Antibody Fv design against a phosphotransferase enzyme from Enterobacteriaceae

The binder covered a stretch of this enzyme's surface made up of a largely hydrophobic patch of helix and strand, a polar loop carrying both charges, and a short helix leading into the tail of the chain. All structures and binding effects described here were computational predictions, and none was measured.

Target sequence: MMKKILVACGTGMSTSTMIAQKLQDFLAEQGIAATTAQCCLNEIPLNCNGMDLIVTSMRTHSDYGIPTLNGAALLTGITTTH

Starting Fv: VH: QVQLQESGPGLVKPSETLSLTCTVSGGSISSSRNSRGWIRQPPGKGLEWIGSIFAGFIKTYNPSLKSRVTISVDTSKNQFSLKMNSMTAADTAVYYCARNHDRSGDDEDYDDWGALEYWGQGTLVTVSS VL: QSALTQPPSVSGAPGQRVAISCTGSSANNFEEAGVHWYQQLPRTAPKLLIYGDDKRPSGVPDRFSGSQSGTSASLVITGLQPEDEADYFCQSEENNGFSVVFGTGTKVTVL

Modelled complex:
């Protein structure tokens, strides 16, 4: 089943693209097919319907009713398994 | 309220596979919003995280154990399981299952998903011939 | 993966204040990942004591408090009581956001 993931950035869209790519690489290593969409943090309520996961670029302060992870660490590049 | 109980063998022979199951009971806690994990503690030593499942599909593992560990979930039985291959004496430990803090509205910081509020009682697994 | 560094032991007399430090490496960012604390009484499972740096679950006395400054975190026990004699562990994540790490553990002794 294809997972639908919303990647949200608090400061701009360029970092969410890096998070989305690293997340897709991480999930592909586990054999999980996923698609990503991107938005700003304040747009999450408009974009989260139907998503399986939200990944943010920073600690969040809101409950969106969908599982949410802080993906800030993915921006540092320390997480590569190669 | 929410209770976790480990089950499985207490004795495993060297080179064999450990298989443990954690049964979650006493609640209406949705599996899709929870992180569930396995932690071990060798006698007299500290806690070592083995791996977790978040959101029902994201599996993360301690890099030092990843090559021989599999965690799975059975949502219909409210259970999750640990398999660890190639057991050695160094793997003798108390094995705990745990589940994250409920997100509920009793605080404003939702990203506390990593905190493990519910723990099983632990089960000693001894690796011996 | 490296455990978070904690002192092996701290001690205090009843009523005193003790502090337990928790220090990460360059692989950790406590500001982004958060820090959680567990109390483990002898022969029992760990119990969540502090989560999200400074929050107490229901039932945890307010003499337990936590803080962090991005590179280190601290658990403070004021009004130390004999039942506080236990092992204490911090927990955070490595910078991949998905890899959990515990501290080395601190034994608190009440004199």
């Amino acid at each position: 089943m294809m997972k639908k993931i919303l990647v949200a950035c608090g400061t701009g869209m360029s970092t969410s693209t890096m998070i989305a790519q690293k997340l897709q690489d991480f999930l592909a290593e586990q054999g999980i097919a996923a698609t990503t969409a991107q938005c700003c943090l304040n747009e999450i309520p408009l974009n989260c319907n139907g998503m399986d996961l939200i990944v943010t670029s920073m600690r969040t302060h809101s409950d969106y009713g969908i599982p949410t992870l802080n993906g800030a660490a993915l921006l540092t590049g320390i997480t590569t398994t190669h | 309220q929410v209770q976790l109980q480990e089950s499985g063998p207490g004795l495993v022979k060297p080179s064999e596979t450990l298989s443990l199951t954690c049964t979650v009971s006493g609640g209406s806690i949705s599996s899709s919003r929870n992180s569930r994990g396995w932690i071990r503690q060798p006698p007299g030593k500290g806690l070592e995280w083995i791996g977790s499942i978040f959101a029902g599909f994201i599996k993360t593992y301690n890099p030092s154990l990843k090559s021989r560990v599999t965690i799975s979930v059975d949502t219909s039985k409210n259970q999750f399981s640990l398999k660890m291959n190639s057991m050695t004496a160094a793997d003798t430990a108390v094995y705990y299952c745990a589940r994250n803090h409920d997100r509920s509205g009793d605080d404003e910081d939702y990203d506390d998903w990593g905190a493990l509020e519910y723990w099983g009682q632990g089960t000693l697994v001894t690796v011996s011939s | 993966q490296s455990a978070l560094t904690q002192p092996p032991s701290v001690s205090g007399a009843p009523g005193q204040r003790v502090a337990i430090s928790c220090t990460g490496s360059s692989a950790n960012n406590f500001e982004e990942a958060g820090v959680h604390w567990y109390q483990q009484l002898p022969r029992t499972a760990p119990k969540l004591l502090i989560y999200g740096d400074d929050k107490r679950p229901s039932g945890v006395p307010d003499r337990f408090s936590g803080s962090q400054s991005g590179t280190s975190a601290s658990l403070v026990i004021t009004g130390l009581q004999p039942e506080d004699e236990a092992d204490y562990f911090c927990q955070s994540e490595e910078n991949n956001g998905f890899s959990v790490v515990f501290g080395t553990g601190t034994k608190v002794t009440v004199l």

Binder residues carry the prefix H: for the heavy chain or L: for the light chain, and target residues have no prefix. Numbering runs sequentially along each chain, without an antibody numbering scheme.

In the starting model, CDR-H2 lay over the hydrophobic patch around I32, L53 and P67, with L:F98 alongside against F26, L69 and L74. CDR-H3 followed the polar loop from R59 to D63, and acidic residues from both chains gathered around R59. Each round edited the template, meaning the best design so far.

Round 1. The edits were D to H at position H:111 and F to E at position L:98, and predicted binding deteriorated sharply relative to the template. H:D111 had rested against R59 and T60 and hydrogen-bonded to the T60 backbone, while L:F98 had covered F26, L69 and L74. The variant could not be placed reliably on the target. A carboxylate on that hydrophobic surface was a plausible cause, though the edits were not tested separately.

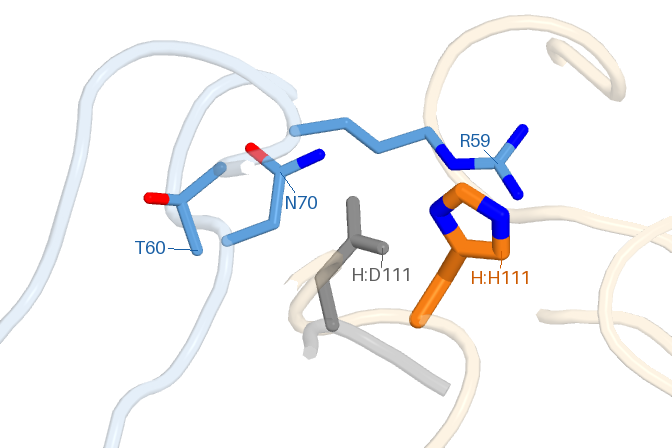
D to H at H:111 near R59, T60 and N70, with the variant laid onto the earlier design's pose; in the close-ups the old side chain is gray, the new one orange and the target's residues blue. Only one of the repeated predictions is pictured each time, with dashes for its possible hydrogen bonds; the discussion ignores those that don't recur across predictions.

Round 2. With K to R at position H:59, the modelled interaction kept about the strength of the template. Both residues hydrogen-bonded to Q30 through their own backbone, which probably explained why exchanging one long basic side chain for another mattered little. The edit was not kept.

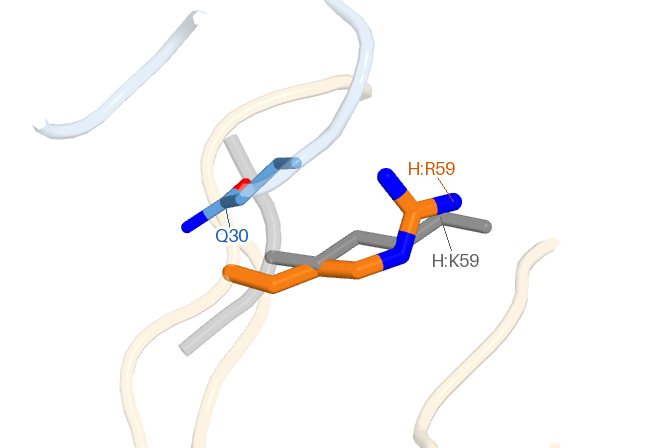
K to R at H:59, shown with Q30.

Round 3. After F to R at position H:57 and Y to F at position H:110, the binder showed a large loss in predicted affinity. H:F57 had sat against I32, L53 and K3, and H:Y110 against S62, D63 and T68. No dependable pose emerged. Arginine would have brought a positive charge to hydrophobic side chains and a lysine, which seemed a harsher change than removing the tyrosine hydroxyl, but either edit could have contributed.

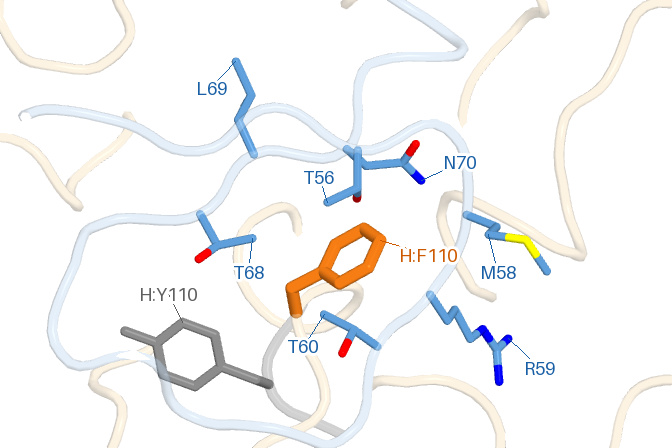
Y to F at H:110, shown with T56, M58, R59, T60, T68, L69 and N70.

Round 4. Swapping in D to Y at position H:111 and N to G at position L:96 was predicted to leave a roughly equal binder. The tyrosine still leaned on R59 but gave up the aspartate's contact and hydrogen bond with T60. Position L:96 only grazed the target near A73, before and after. The T60 bond thus appeared dispensable in this setting, and the template stayed.

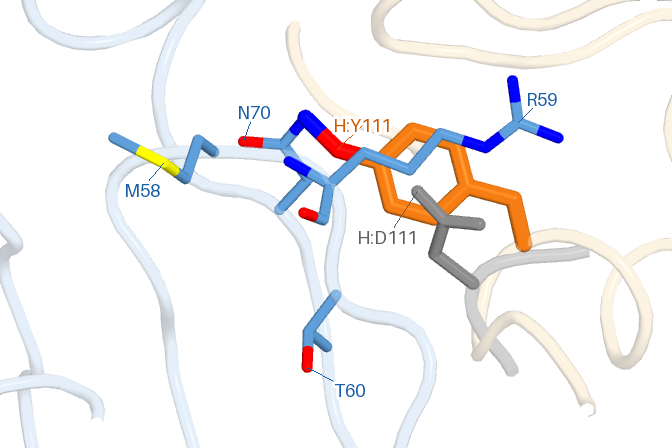
D to Y at H:111, shown with M58, R59, T60 and N70.

Round 5. For D to P at position H:111 with N to D at position L:96, the computed binding call was essentially unchanged. Proline touched D63 in place of R59 and T60, and L:D96 remained at the fringe of A73 and L74. H:D109 lost its hydrogen bond to H61, while the like-charge approach of L:K55 to R59 disappeared. Those changes may have offset each other, and neither edit was carried forward.

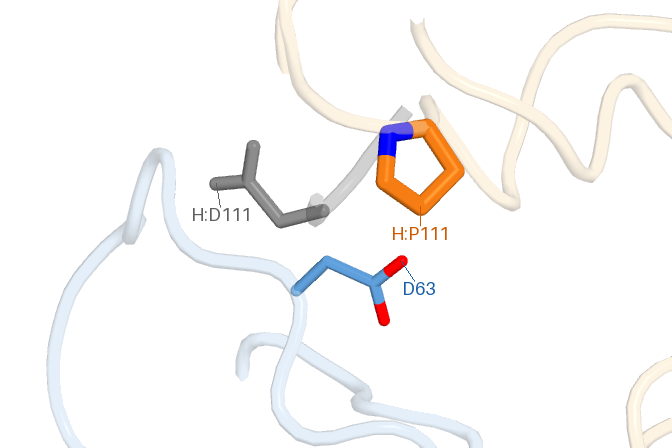
D to P at H:111 beside D63, with the old binder laid onto the new pose.

Round 6. With Y to H at position H:110 and G to H at position L:34, the binder was expected to stick about as tightly as before. H:H110 retained contact with T68, met T60 and H61, and hydrogen-bonded to the S62 backbone. L:H34 bonded to R59, which the glycine had only brushed. However, H:D112 and L:E31 lost their links to R59, so the new polar contacts seemed merely to replace old ones. The template was retained.

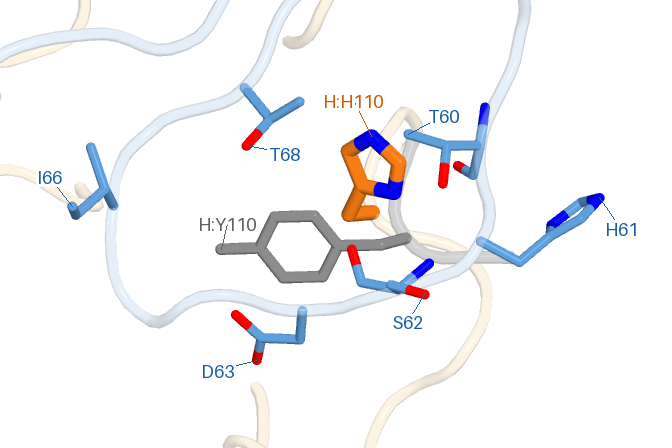
Y to H at H:110, shown with T60, H61, S62, D63, I66 and T68.

Round 7. The edit was F to S at position H:57, and modelled binding deteriorated severely. The ring had covered I32, L53 and K3, and with serine in its place no credible complex was found. This single edit suggested that the patch needed a large hydrophobic side chain, a reading that also fitted the arginine variant of round 3.

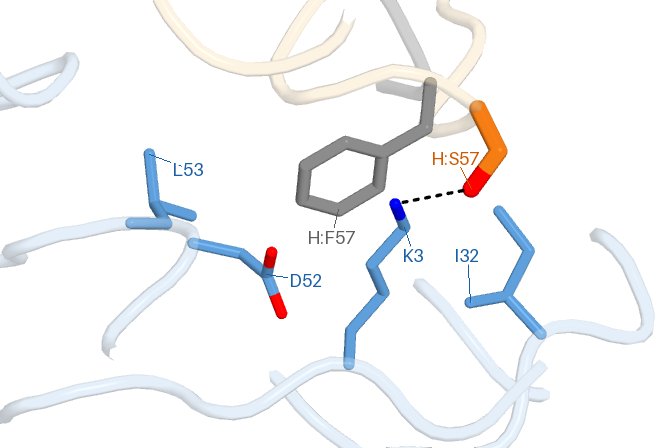
F to S at H:57, shown with K3, I32, D52 and L53.

Round 8. With N to K at position L:95, the predicted interaction held at about the template's strength. Asparagine had skimmed A73, L74 and T76, and the longer lysine settled against T76. Across the interface, H:D109, H:D111 and H:D112 lost polar links to H61, T60 and R59, perhaps cancelling any benefit. The edit was not adopted in this round.

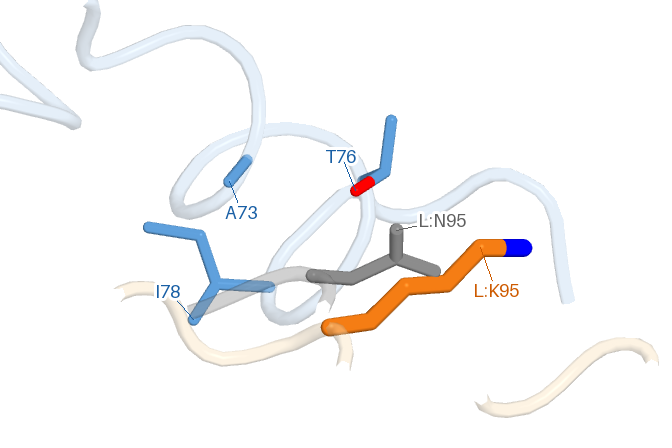
N to K at L:95, shown with A73, T76 and I78.

Round 9. After F to W at position H:57 and E to S at position H:108, the binder showed a gain in predicted affinity. Tryptophan preserved the contacts with K3, I32 and L53 and extended them to L27 and D52. H:E108 had only flickered against H61 and S62, and the serine made no lasting contact. Fuller coverage of the hydrophobic patch by the indole was the likelier explanation, although removing an acid near the loop bearing D63 could also have helped. Both edits entered the template.

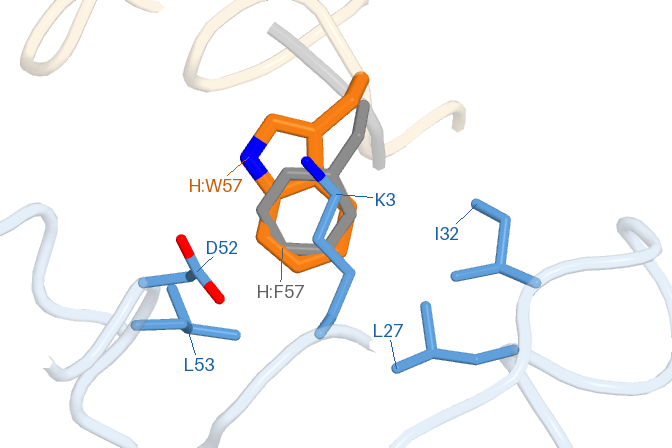
F to W at H:57, shown with K3, L27, I32, D52 and L53.

Round 10. Swapping in G to Y at position L:52 and D to W at position L:53 left an about equally good binder in the prediction. The tyrosine lay against R59, which glycine had scarcely reached. The tryptophan found no steady partner, and the salt bridge from L:D53 to R59 was gone, as were hydrogen bonds to R59 from L:E31 and L:E32. Aromatic contact with the arginine may have made up for the polar losses. Neither edit was kept.

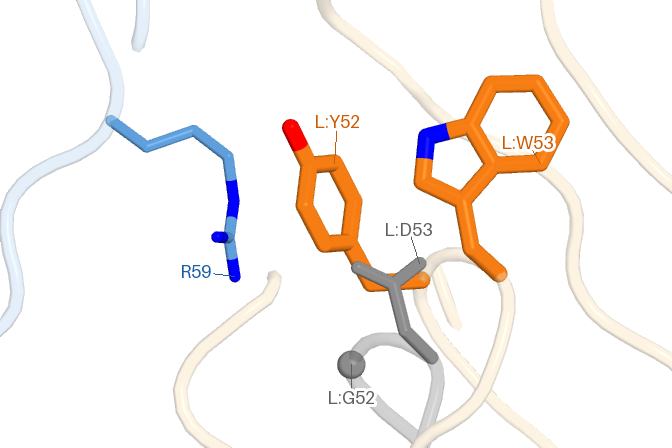
G to Y at L:52 and D to W at L:53, shown with R59.

Round 11. For D to T at position H:111 with A to L at position L:33, the computed binding call was improved. Threonine stayed against R59 and hydrogen-bonded to it, where aspartate had bonded to the T60 backbone. Leucine reached N70 from a position that had made no stable contact, and H:Y110 gained hydrogen bonds to T56 and the M58 backbone. A compact polar residue and added aliphatic bulk may together have fitted this surface more closely, but their shares could not be separated. Both were carried forward.

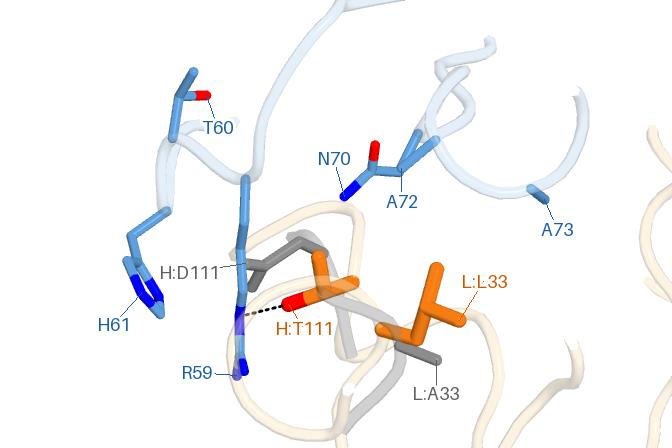
D to T at H:111 and A to L at L:33, shown with R59, T60, H61, N70, A72 and A73.

Round 12. N to K at position L:95, this time on the updated template, was predicted to make the binder stick more tightly. Asparagine had hovered near A72, A73, L75 and T76, whereas lysine hydrogen-bonded to the G77 backbone. H:S108 and H:Y110 formed backbone hydrogen bonds with H61 and T60, and H:I58 met F26, though H:Y110 left T56. Since the same edit had been neutral in round 8, its value apparently depended on the edits adopted in between, perhaps because they brought G77 within reach. It joined the template.

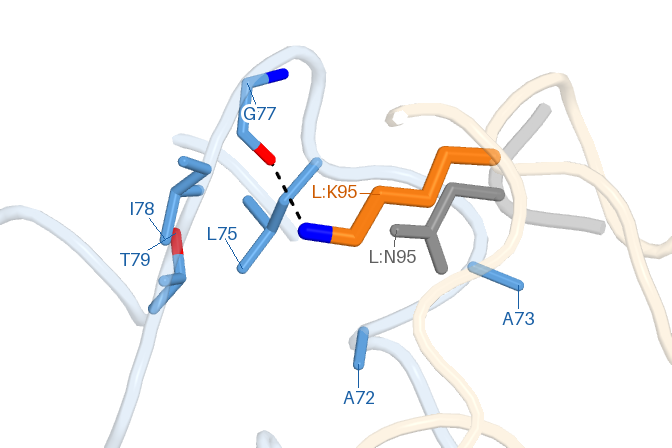
N to K at L:95, shown with A72, A73, L75, G77, I78 and T79.

Round 13. The edits were T to Y at position H:111 and L to N at position L:33, and predicted binding fell far below that of the template. By now H:T111 was bonded to the T60 backbone and nestled against T68, L69 and N70, while L:L33 covered A72 and A73. Tyrosine contacted only R59, asparagine hardly met the target, and the salt bridge from H:D112 to R59 was lost. Tyrosine had been tolerated in round 4, so the closer fit of this template may have left it less room. Losing the leucine's hydrophobic contact could also have been costly. The edits were dropped.

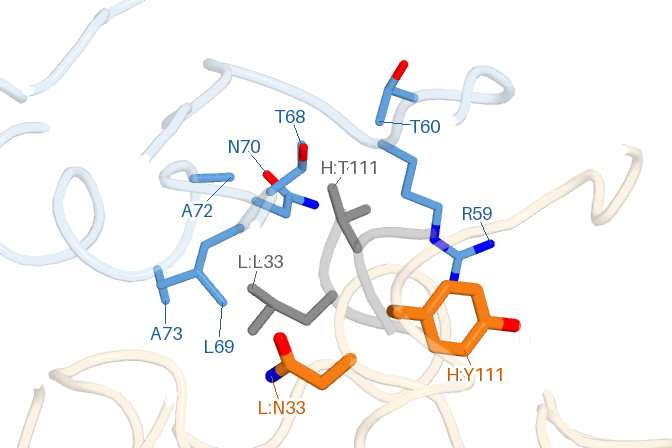
T to Y at H:111 and L to N at L:33, shown with R59, T60, T68, L69, N70, A72 and A73.

Round 14. With G to L at position L:34 and K to F at position L:95, the modelled interaction lost strength against the template. Leucine pressed against R59, where glycine had left space, and R59 lost its links to H:D112 and the L:F30 backbone. Phenylalanine lay against T76 and bonded to it through its own backbone, giving up the lysine's bond to G77. Either crowding at R59 or the loss of that bond could have been responsible, and the template stayed.

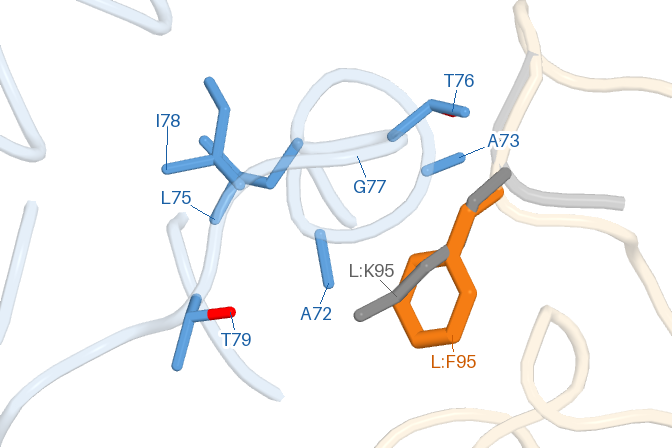
K to F at L:95, shown with A72, A73, L75, T76, G77, I78 and T79.

Round 15. After T to Y at position H:111 and E to Y at position L:32, the binder showed a steep loss in predicted affinity. H:Y111 gave up the threonine's bond to T60 and its fit along the strand, making only glancing contact with T68. L:Y32 kept the backbone bond to N70 and exchanged contact with T79 for contact with A72 and a bond to the T80 backbone. The links from H:S108 to H61 and from H:D112 to R59 were lost. The tyrosine at H:111, shared with round 13, was the main suspect, although it was never tested alone. Neither edit was kept.

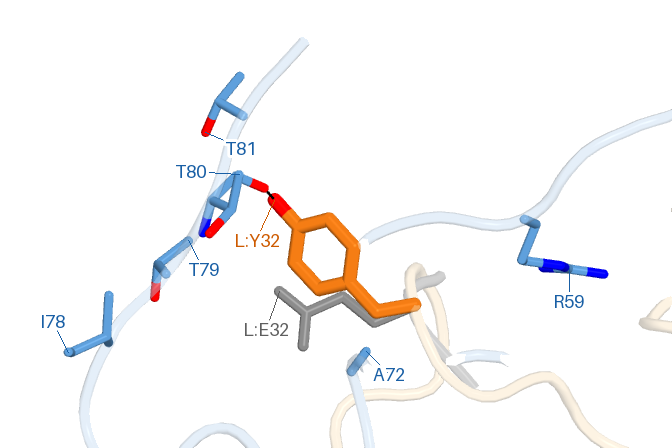
E to Y at L:32, shown with R59, A72, I78, T79, T80 and T81.

The best design overall came from round 12. It differed from the start at H:W57, H:S108, H:T111, L:L33 and L:K95, and was predicted to bind far better, with a confidently modelled interface.

Final Fv: VH: QVQLQESGPGLVKPSETLSLTCTVSGGSISSSRNSRGWIRQPPGKGLEWIGSIFAGWIKTYNPSLKSRVTISVDTSKNQFSLKMNSMTAADTAVYYCARNHDRSGDDSDYTDWGALEYWGQGTLVTVSS VL: QSALTQPPSVSGAPGQRVAISCTGSSANNFEELGVHWYQQLPRTAPKLLIYGDDKRPSGVPDRFSGSQSGTSASLVITGLQPEDEADYFCQSEEKNGFSVVFGTGTKVTVL

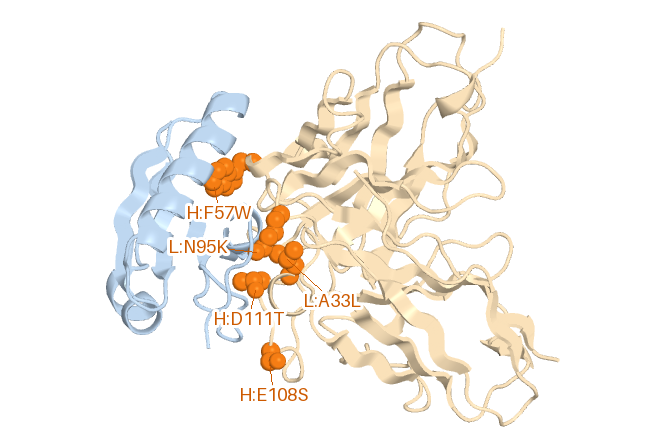
The whole final complex, with the target in pale blue, the binder in pale orange and the side chains that differ from the start as orange spheres.

For this target, the predictions favored hydrophobic cover of the helix and strand patch, above all a large aromatic residue at H:57 against L27, I32 and L53. The best design used tryptophan there, flanked by H:F54 and H:I58, and kept L:F98 against F26, L69 and L74. Variants with a small polar or charged residue at H:57, or an acid at L:98, all fared very badly in the models.

Along the polar loop, the favored design paired R59 with the acids H:D109, H:D112 and L:D53, paired D63 with H:R33, and made backbone hydrogen bonds to T60 and H61. Individual links here could be traded without predicted loss, but adding ring side chains around R59 brought no gain. At the rim, the predictions favored a compact threonine at H:111 together with a leucine at L:33 over A72 and A73, and in that setting a lysine at L:95 reaching the G77 backbone. Once those were in place, they argued against tyrosine at H:111 and against combining bulk at L:34 with an aromatic residue at L:95.